# Mutating a Minibinder Against a LuxR-Family Response Regulator

An arginine stood out on one helix of the target site, offering a binder both a positive charge and a long side chain to lie against. The target was a two-component transcriptional response regulator of the LuxR family, from Candidatus Bipolaricaulota.

Target sequence: MASVRTVIVDDHALVREGIARILSEAGFEVAGQAGSGLEGWRLVRETAPDVAILDAVLPELSGIELCRRLRRREVAVVVLSMFDDLEWRAEAARAGAAAYVLKGDPPATLVDAVRRAARGEVLLPPPPPAPSSLTAREREVVQLVAEGRKTSEIAALLSRSVATVRAHKASAMHKLGAHTTAELVRAALERGIVRIPGGEGVDGRP

The starting minibinder, 76 residues long: SSKLTRKEMEELLRLLEKLEEILERRGFEEPVLKEKIERAIRRLRELLENGERASADEMWEAGVYQYQVERLVAAQ

All structures and binding changes here were computed by a model, and none was measured.

That arginine, target Arg21, formed a salt bridge with Glu8 in the binder's first helix. Most other contacts came from the binder's third helix, which ran from target Arg21 across a hydrophobic patch to loops carrying His12, Met82 and Lys103. Each round mutated the parent, meaning the best binder so far.

## Round 1: Leu4Ala

Leu4, in the binder's opening loop, only grazed target Arg21. The predicted consequence of Leu4Ala was a loss in binding. The variant could not be placed reliably on the target. So faint a contact hardly explained this, although leucine may have steadied the loop.

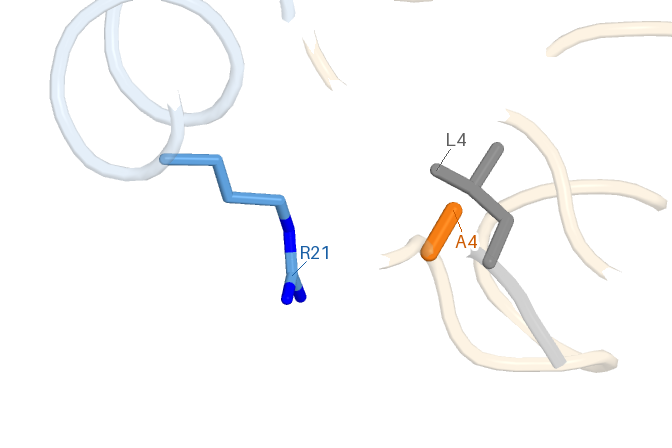
Leu4Ala beside target Arg21, with the old side chain gray, the new one orange and target residues blue. Only one of the repeated predictions is pictured each time, with dashes for its possible hydrogen bonds; only those that persist from model to model count as bonds in the text.

## Round 2: Lys7Glu and Tyr67Phe

Lys7, in the first helix, had no lasting target contact, while Tyr67, in the third, lay against target His12 and Met82. Scored against the target, the variant showed essentially unchanged predicted affinity, and the parent stayed. Glu7 found no partner, while Phe67 kept both contacts and added target Arg195, suggesting that the tyrosine hydroxyl contributed little.

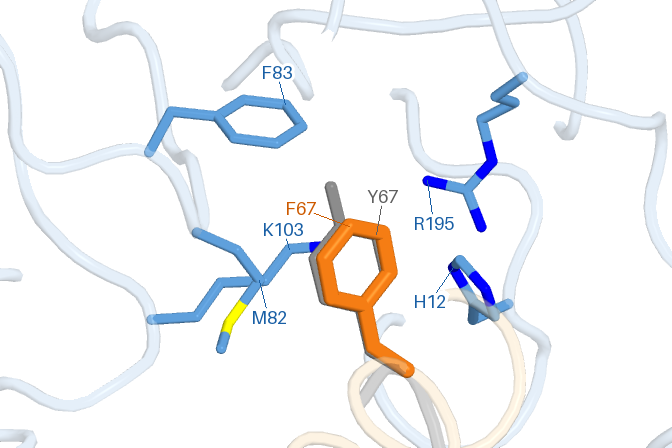
Tyr67Phe near target His12, Met82 and Arg195, with the parent overlaid on the new pose.

## Round 3: Ser2Val and Tyr67Phe

Loop residue Ser2 rested against target Glu25, and Tyr67 against target His12 and Met82. The pair appeared to impair modelled binding, and no dependable complex emerged. Phe67 had been tolerated in round 2, so suspicion fell on placing nonpolar valine beside a carboxylate, though that mutation was not tested alone.

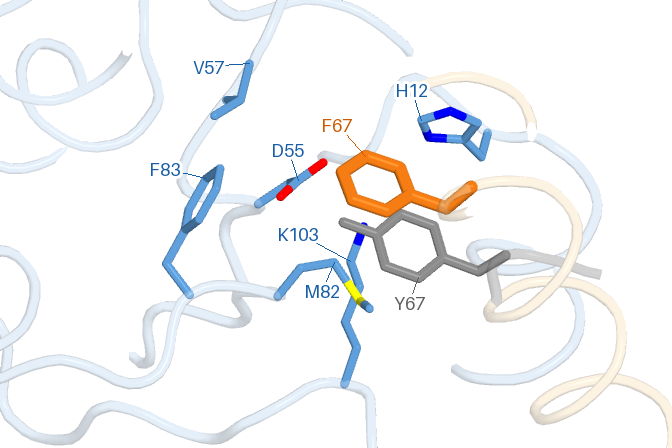
Tyr67Phe among target His12, Met82, Phe83 and Lys103.

## Round 4: Ser1Thr, Ser2Arg and Lys3Leu

In the opening loop, Ser1 had no regular partner, Ser2 met target Glu25, and Lys3 brushed target Arg21. The computed effect on complex formation was unfavorable. Arginine might have paired with the glutamate, but the pose was too uncertain to show this or to single out a mutation.

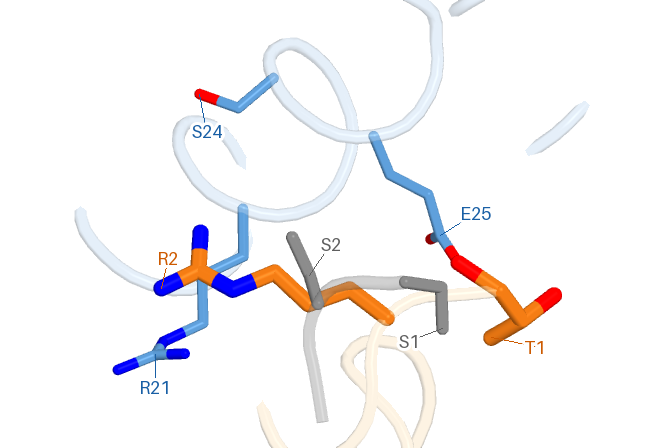
Ser2Arg and Ser1Thr near target Arg21, Ser24 and Glu25.

## Round 5: Met59Asp

Met59, in the third helix, stretched across target Leu14, Glu17, Gly18 and Arg21. The aspartate variant lost predicted affinity and had no trustworthy placement. A short, charged side chain probably covered this surface poorly and may have repelled target Glu17.

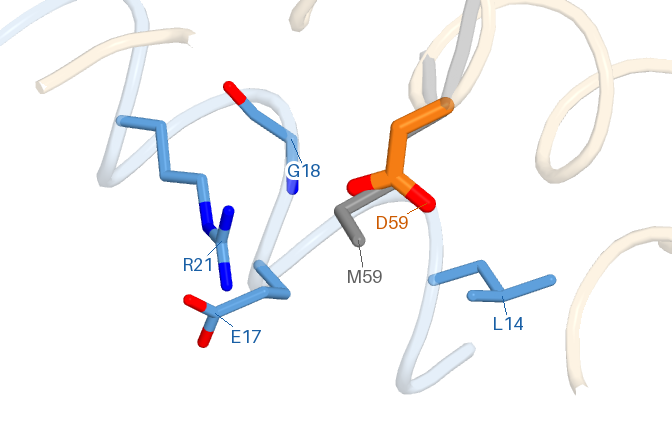
Met59Asp overlaid on the parent's pose, near target Leu14, Glu17, Gly18 and Arg21.

## Round 6: Met59Leu

The same methionine, lying along the same target helix, became leucine. This appeared to have little effect on predicted binding and was not kept. Leu59 retained target Leu14, Glu17 and Gly18 but missed Arg21. Together with round 5, this suggested that hydrophobicity mattered more than reach.

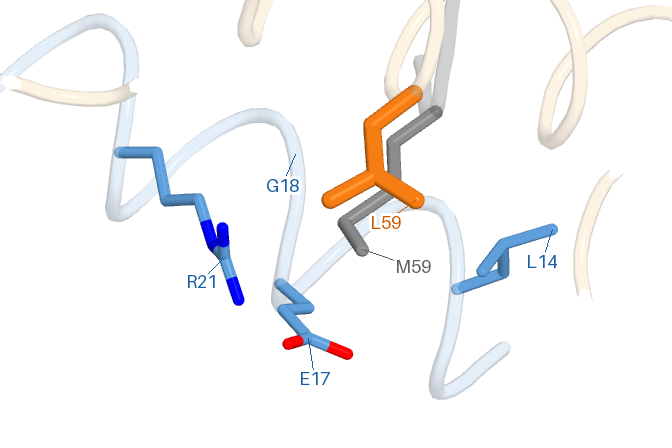
Met59Leu beside target Leu14, Glu17, Gly18 and Arg21.

## Round 7: Glu46Arg and Ala56Pro

Glu46, in the second helix, made no sustained target contact, and Ala56, early in the third, touched target Arg21. The predicted consequence was a gain in binding, and both mutations entered the parent.

Pro56 reached target Ile22 as well as Arg21, Arg46 stayed unengaged, and binder Leu15 eased away from target Leu14. Proline often fits a helix's first turn, and its ring plausibly added nonpolar contact, but the two mutations were not separated.

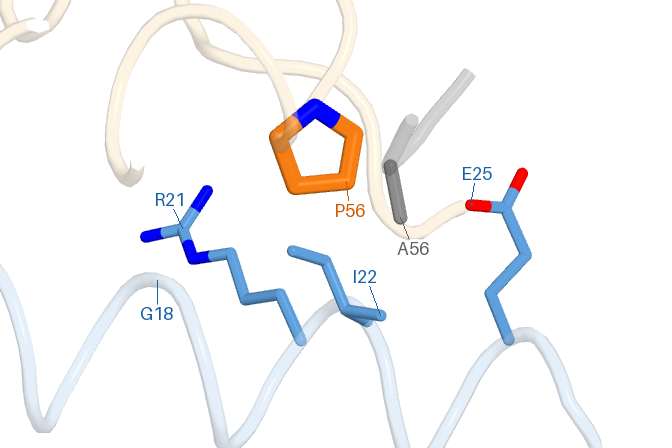
Ala56Pro near target Gly18, Arg21, Ile22 and Glu25.

## Round 8: Leu15Val, Trp60Val and Val64Arg

Leu15, in the first helix, skimmed target Leu14. In the third, Trp60 contacted target Ile22, Lys103, Pro107 and Leu110 and hydrogen-bonded to the Lys103 backbone, while Val64 met target Met82 and Lys103. The variant's computed affinity was about the same, so the parent stood.

The binder shifted, with Val15 still skimming target Leu14. Val60 settled on target Gly18 and Ile19, and Arg64 added target Gly104. Tryptophan thus seemed replaceable, although gains and losses could have cancelled.

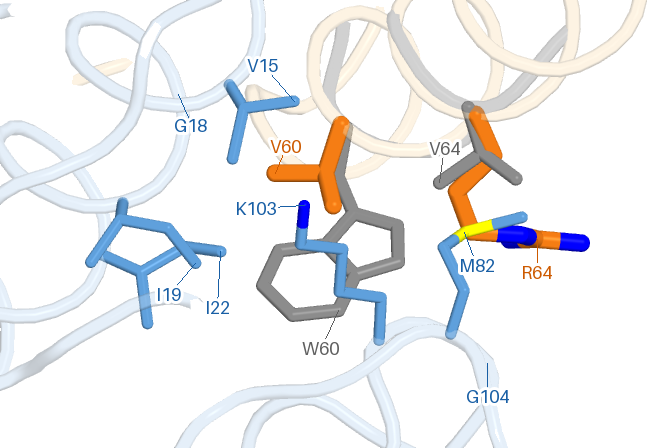
Trp60Val and Val64Arg near target Gly18, Ile19, Met82 and Lys103, with the parent overlaid on the new pose.

## Round 9: Lys18Arg and Met59Leu

Binder Lys18, in the first helix, lacked a steady partner, and Met59 still covered target Leu14, Glu17, Gly18 and Arg21. The pair appeared to leave modelled binding much as it was and was set aside. Arg18 remained free, and Leu59 this time missed only target Leu14, again looking like an adequate substitute.

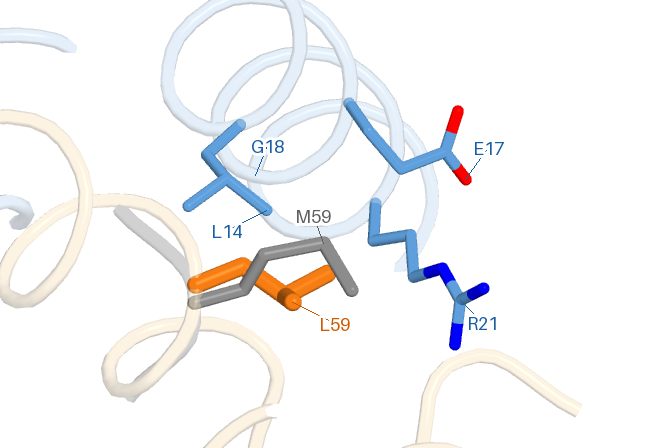
Met59Leu near target Leu14, Glu17, Gly18 and Arg21, with the parent overlaid on the new pose.

## Round 10: Lys18Trp

Binder Lys18, which sat outside the interface, became tryptophan. The expected result for complex formation was a loss. Trp18 made no stable target contact either, and binder Leu15 moved back against target Leu14. These contacts did not explain the decline.

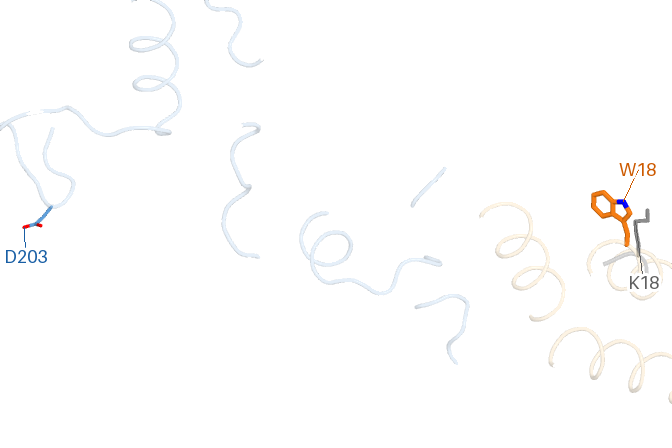
Lys18Trp shown with target Asp203.

## Round 11: Trp60His and Val73Phe

Trp60 lay among target Ile22, Lys103, Pro107 and Leu110, while Val73, late in the third helix, had no consistent partner. Scored against the target, the variant lost predicted affinity.

His60 kept the hydrogen bond to the target Lys103 backbone but otherwise touched only Ile19 and Ile22, and Phe73 stayed unengaged. A polar ring may have suited this greasy patch poorly, though Phe73 could also have contributed.

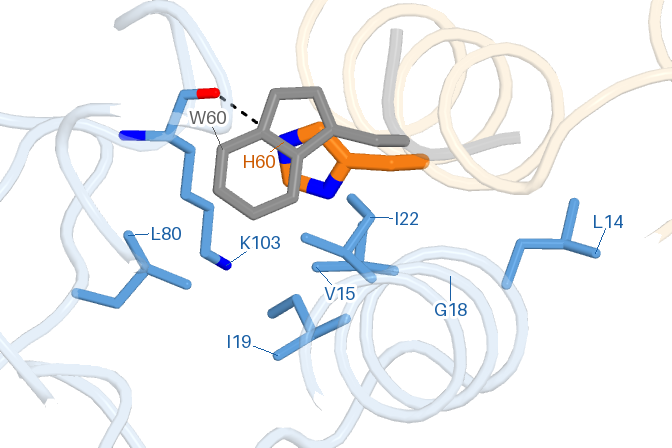
Trp60His near target Ile19, Ile22 and Lys103.

## Round 12: Leu15Ile, Glu30Arg and Pro56Ala

Leu15 lightly touched target Leu14, loop residue Glu30 had no lasting contact, and Pro56 sat against target Arg21 and Ile22. These mutations were predicted to impair binding.

In a shifted pose, Ile15 engaged target Leu14, Arg30 found no partner, and Ala56 lost target Ile22. Because binder Arg46 remained, the result supported a role for proline in round 7 without proving it.

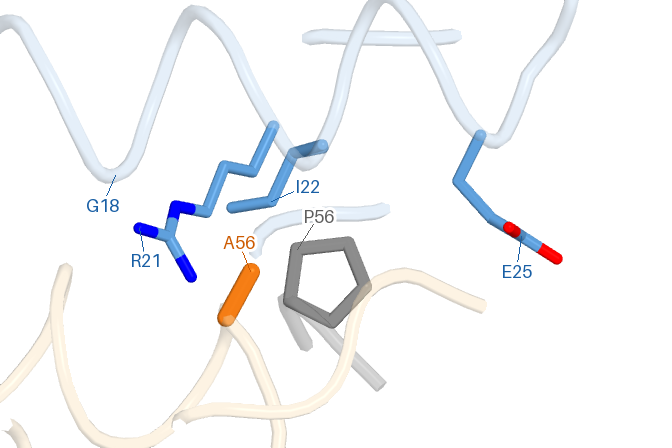
Pro56Ala near target Gly18, Arg21, Ile22 and Glu25.

## Round 13: Tyr67Ile

In this parent, Tyr67 leaned on target Met82 and Arg195. The predicted consequence of Tyr67Ile was a large gain in binding, and it was carried forward.

Ile67 contacted target His12 and Met82, while binder Met59 released target Arg21. As the only mutation, isoleucine earned the credit. Since phenylalanine had brought no evident benefit, a compact, branched side chain probably fitted these target loops better than an aromatic ring.

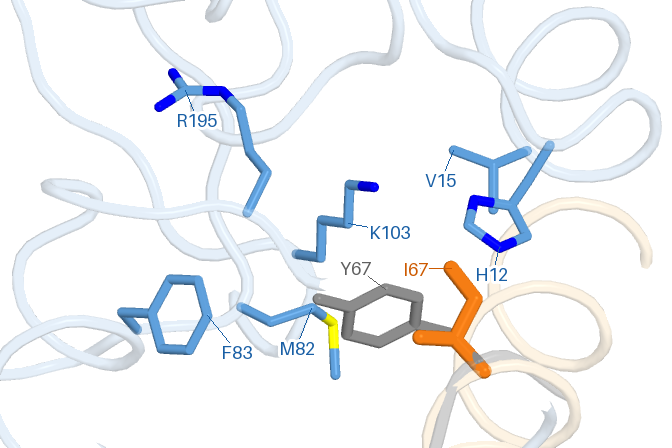
Tyr67Ile among target His12, Met82, Phe83 and Arg195.

## Round 14: Ser2Asn, Ala40Ser and Trp60Leu

Ser2 hydrogen-bonded to target Glu25, and Ala40, in the second helix, lay outside the interface. Trp60 contacted target Ile19, Ile22, Leu80, Lys103, Pro107 and Leu110 and retained its backbone hydrogen bond. The variant gained computed affinity and became the parent.

Asn2 lay against target Arg21 and Glu25, Ser40 remained free, and Leu60 met target Val15 and Ile22. Both hydrogen bonds were gone, so fit may have mattered more than the extent of contact. No single mutation could be credited.

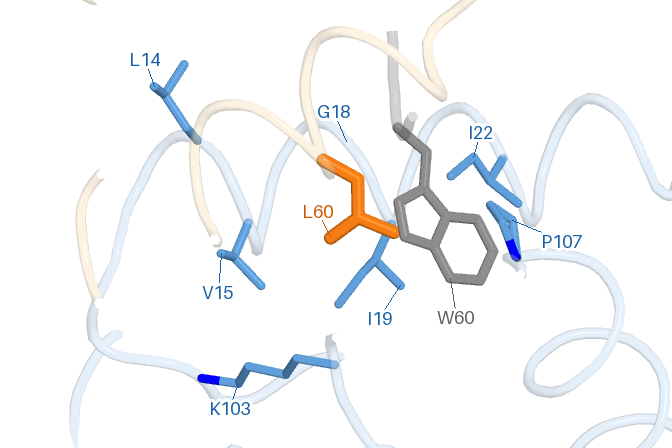
Trp60Leu near target Val15, Ile19, Ile22 and Lys103.

## Round 15: Gln66Leu and Ile67Tyr

In the third helix, Gln66 grazed target Leu14, and Ile67 rested on target His12 and Met82. The pair appeared to impair predicted binding severely. Leu66 reached target His12, and Tyr67 touched target His12, Met82 and Arg195. Restoring the ring was the likelier cause, given round 13, although Leu66 may have shared the blame.

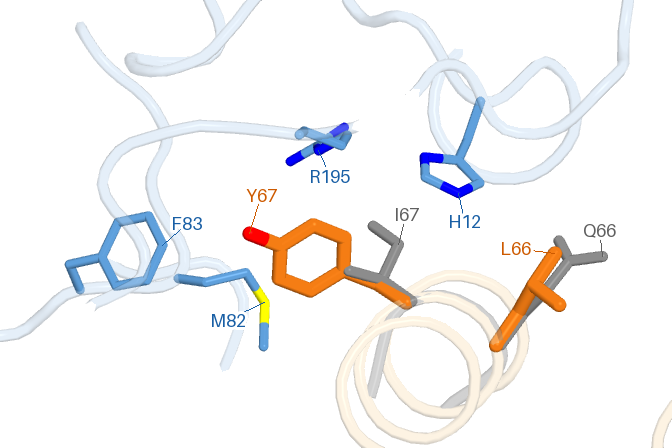
Ile67Tyr and Gln66Leu near target His12, Met82 and Arg195, with the parent overlaid on the new pose.

## Round 16: Pro56Gly, Ile67Tyr and Arg71His

Pro56 contacted target Arg21, Ile22 and Glu25, and Ile67 met target His12 and Met82. A turn further along, Arg71 brushed target Met82 and Phe83. The modelled effect on complex formation was a large loss.

Gly56 made only glancing contacts, Tyr67 kept isoleucine's partners, and His71 had none. Target Arg21 gained contact with binder Met59 and a backbone hydrogen bond with binder Lys3. Flexible glycine and bulky tyrosine were both plausible causes.

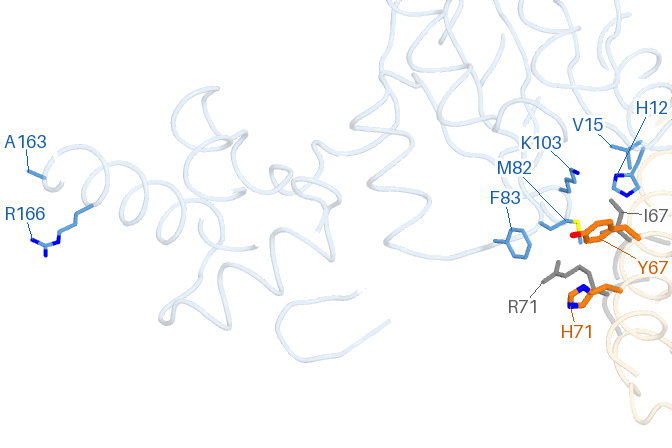
Ile67Tyr and Arg71His near target His12, Met82 and Phe83.

## Round 17: Pro56Ile, Gly63Trp and Val64Ile

Along the third helix, Pro56 met target Arg21, Ile22 and Glu25, Gly63 skimmed target Leu14 and Val15, and Val64 touched target Met82 and Lys103. The variant's predicted affinity fell sharply, and no reliable complex was found. Tryptophan may have lacked room where glycine had allowed a close approach, but its effect was not isolated.

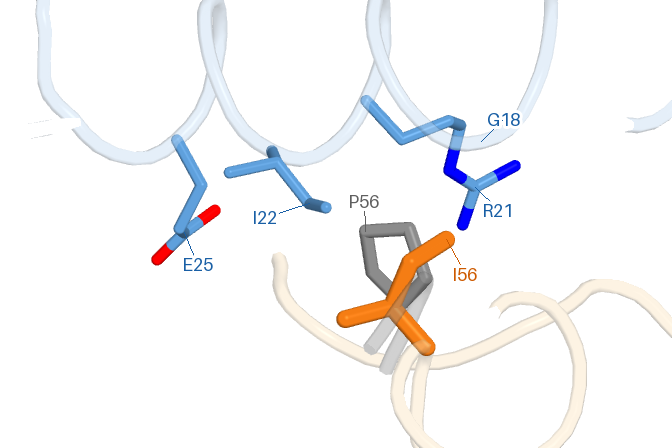
Pro56Ile near target Gly18, Arg21, Ile22 and Glu25.

## The final design

The best design came from round 14 and was predicted to bind far better than the start. It carried Ser2Asn, Ala40Ser, Glu46Arg, Ala56Pro, Trp60Leu and Tyr67Ile.

Final sequence: SNKLTRKEMEELLRLLEKLEEILERRGFEEPVLKEKIERSIRRLRRLLENGERASPDEMLEAGVYQIQVERLVAAQ

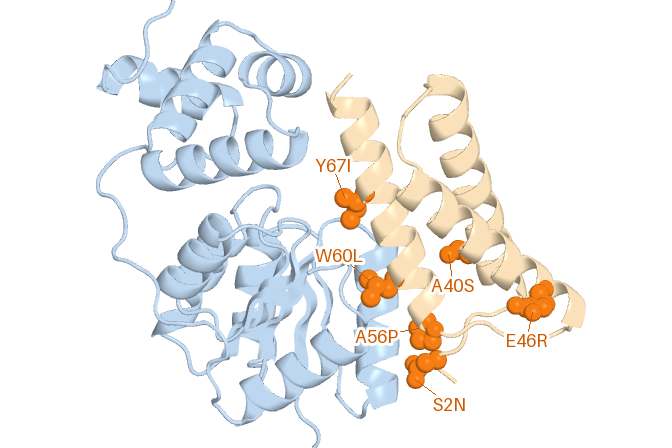
The final complex, with the target pale blue, the binder pale orange and side chains that differ from the start as orange spheres.

## What the target wanted

The predictions favored a third helix bearing modestly sized hydrophobic side chains. The clearest preference was for isoleucine at binder position 67, against target His12 and Met82. Position 59 accepted methionine or leucine. Proline at 56 and leucine at 60, both touching target Ile22, were favored in combination with other mutations, and binder Val64 covered target Met82 and Lys103.

Around this core, binder Glu8 paired with target Arg21 and binder Glu70 hydrogen-bonded to target His12, while binder Leu12 and Gln68 met target Leu14 and Met82, respectively. None of these was varied. The binder's opening loop fared best with a small polar residue at 2 and leucine at 4.

The predictions argued against aspartate at binder position 59, tyrosine at 67, alanine at 4 and tryptophan at 18. More tentatively, because other mutations came with them, they disfavored histidine at 60, a bulky residue at 63 and giving up proline at 56.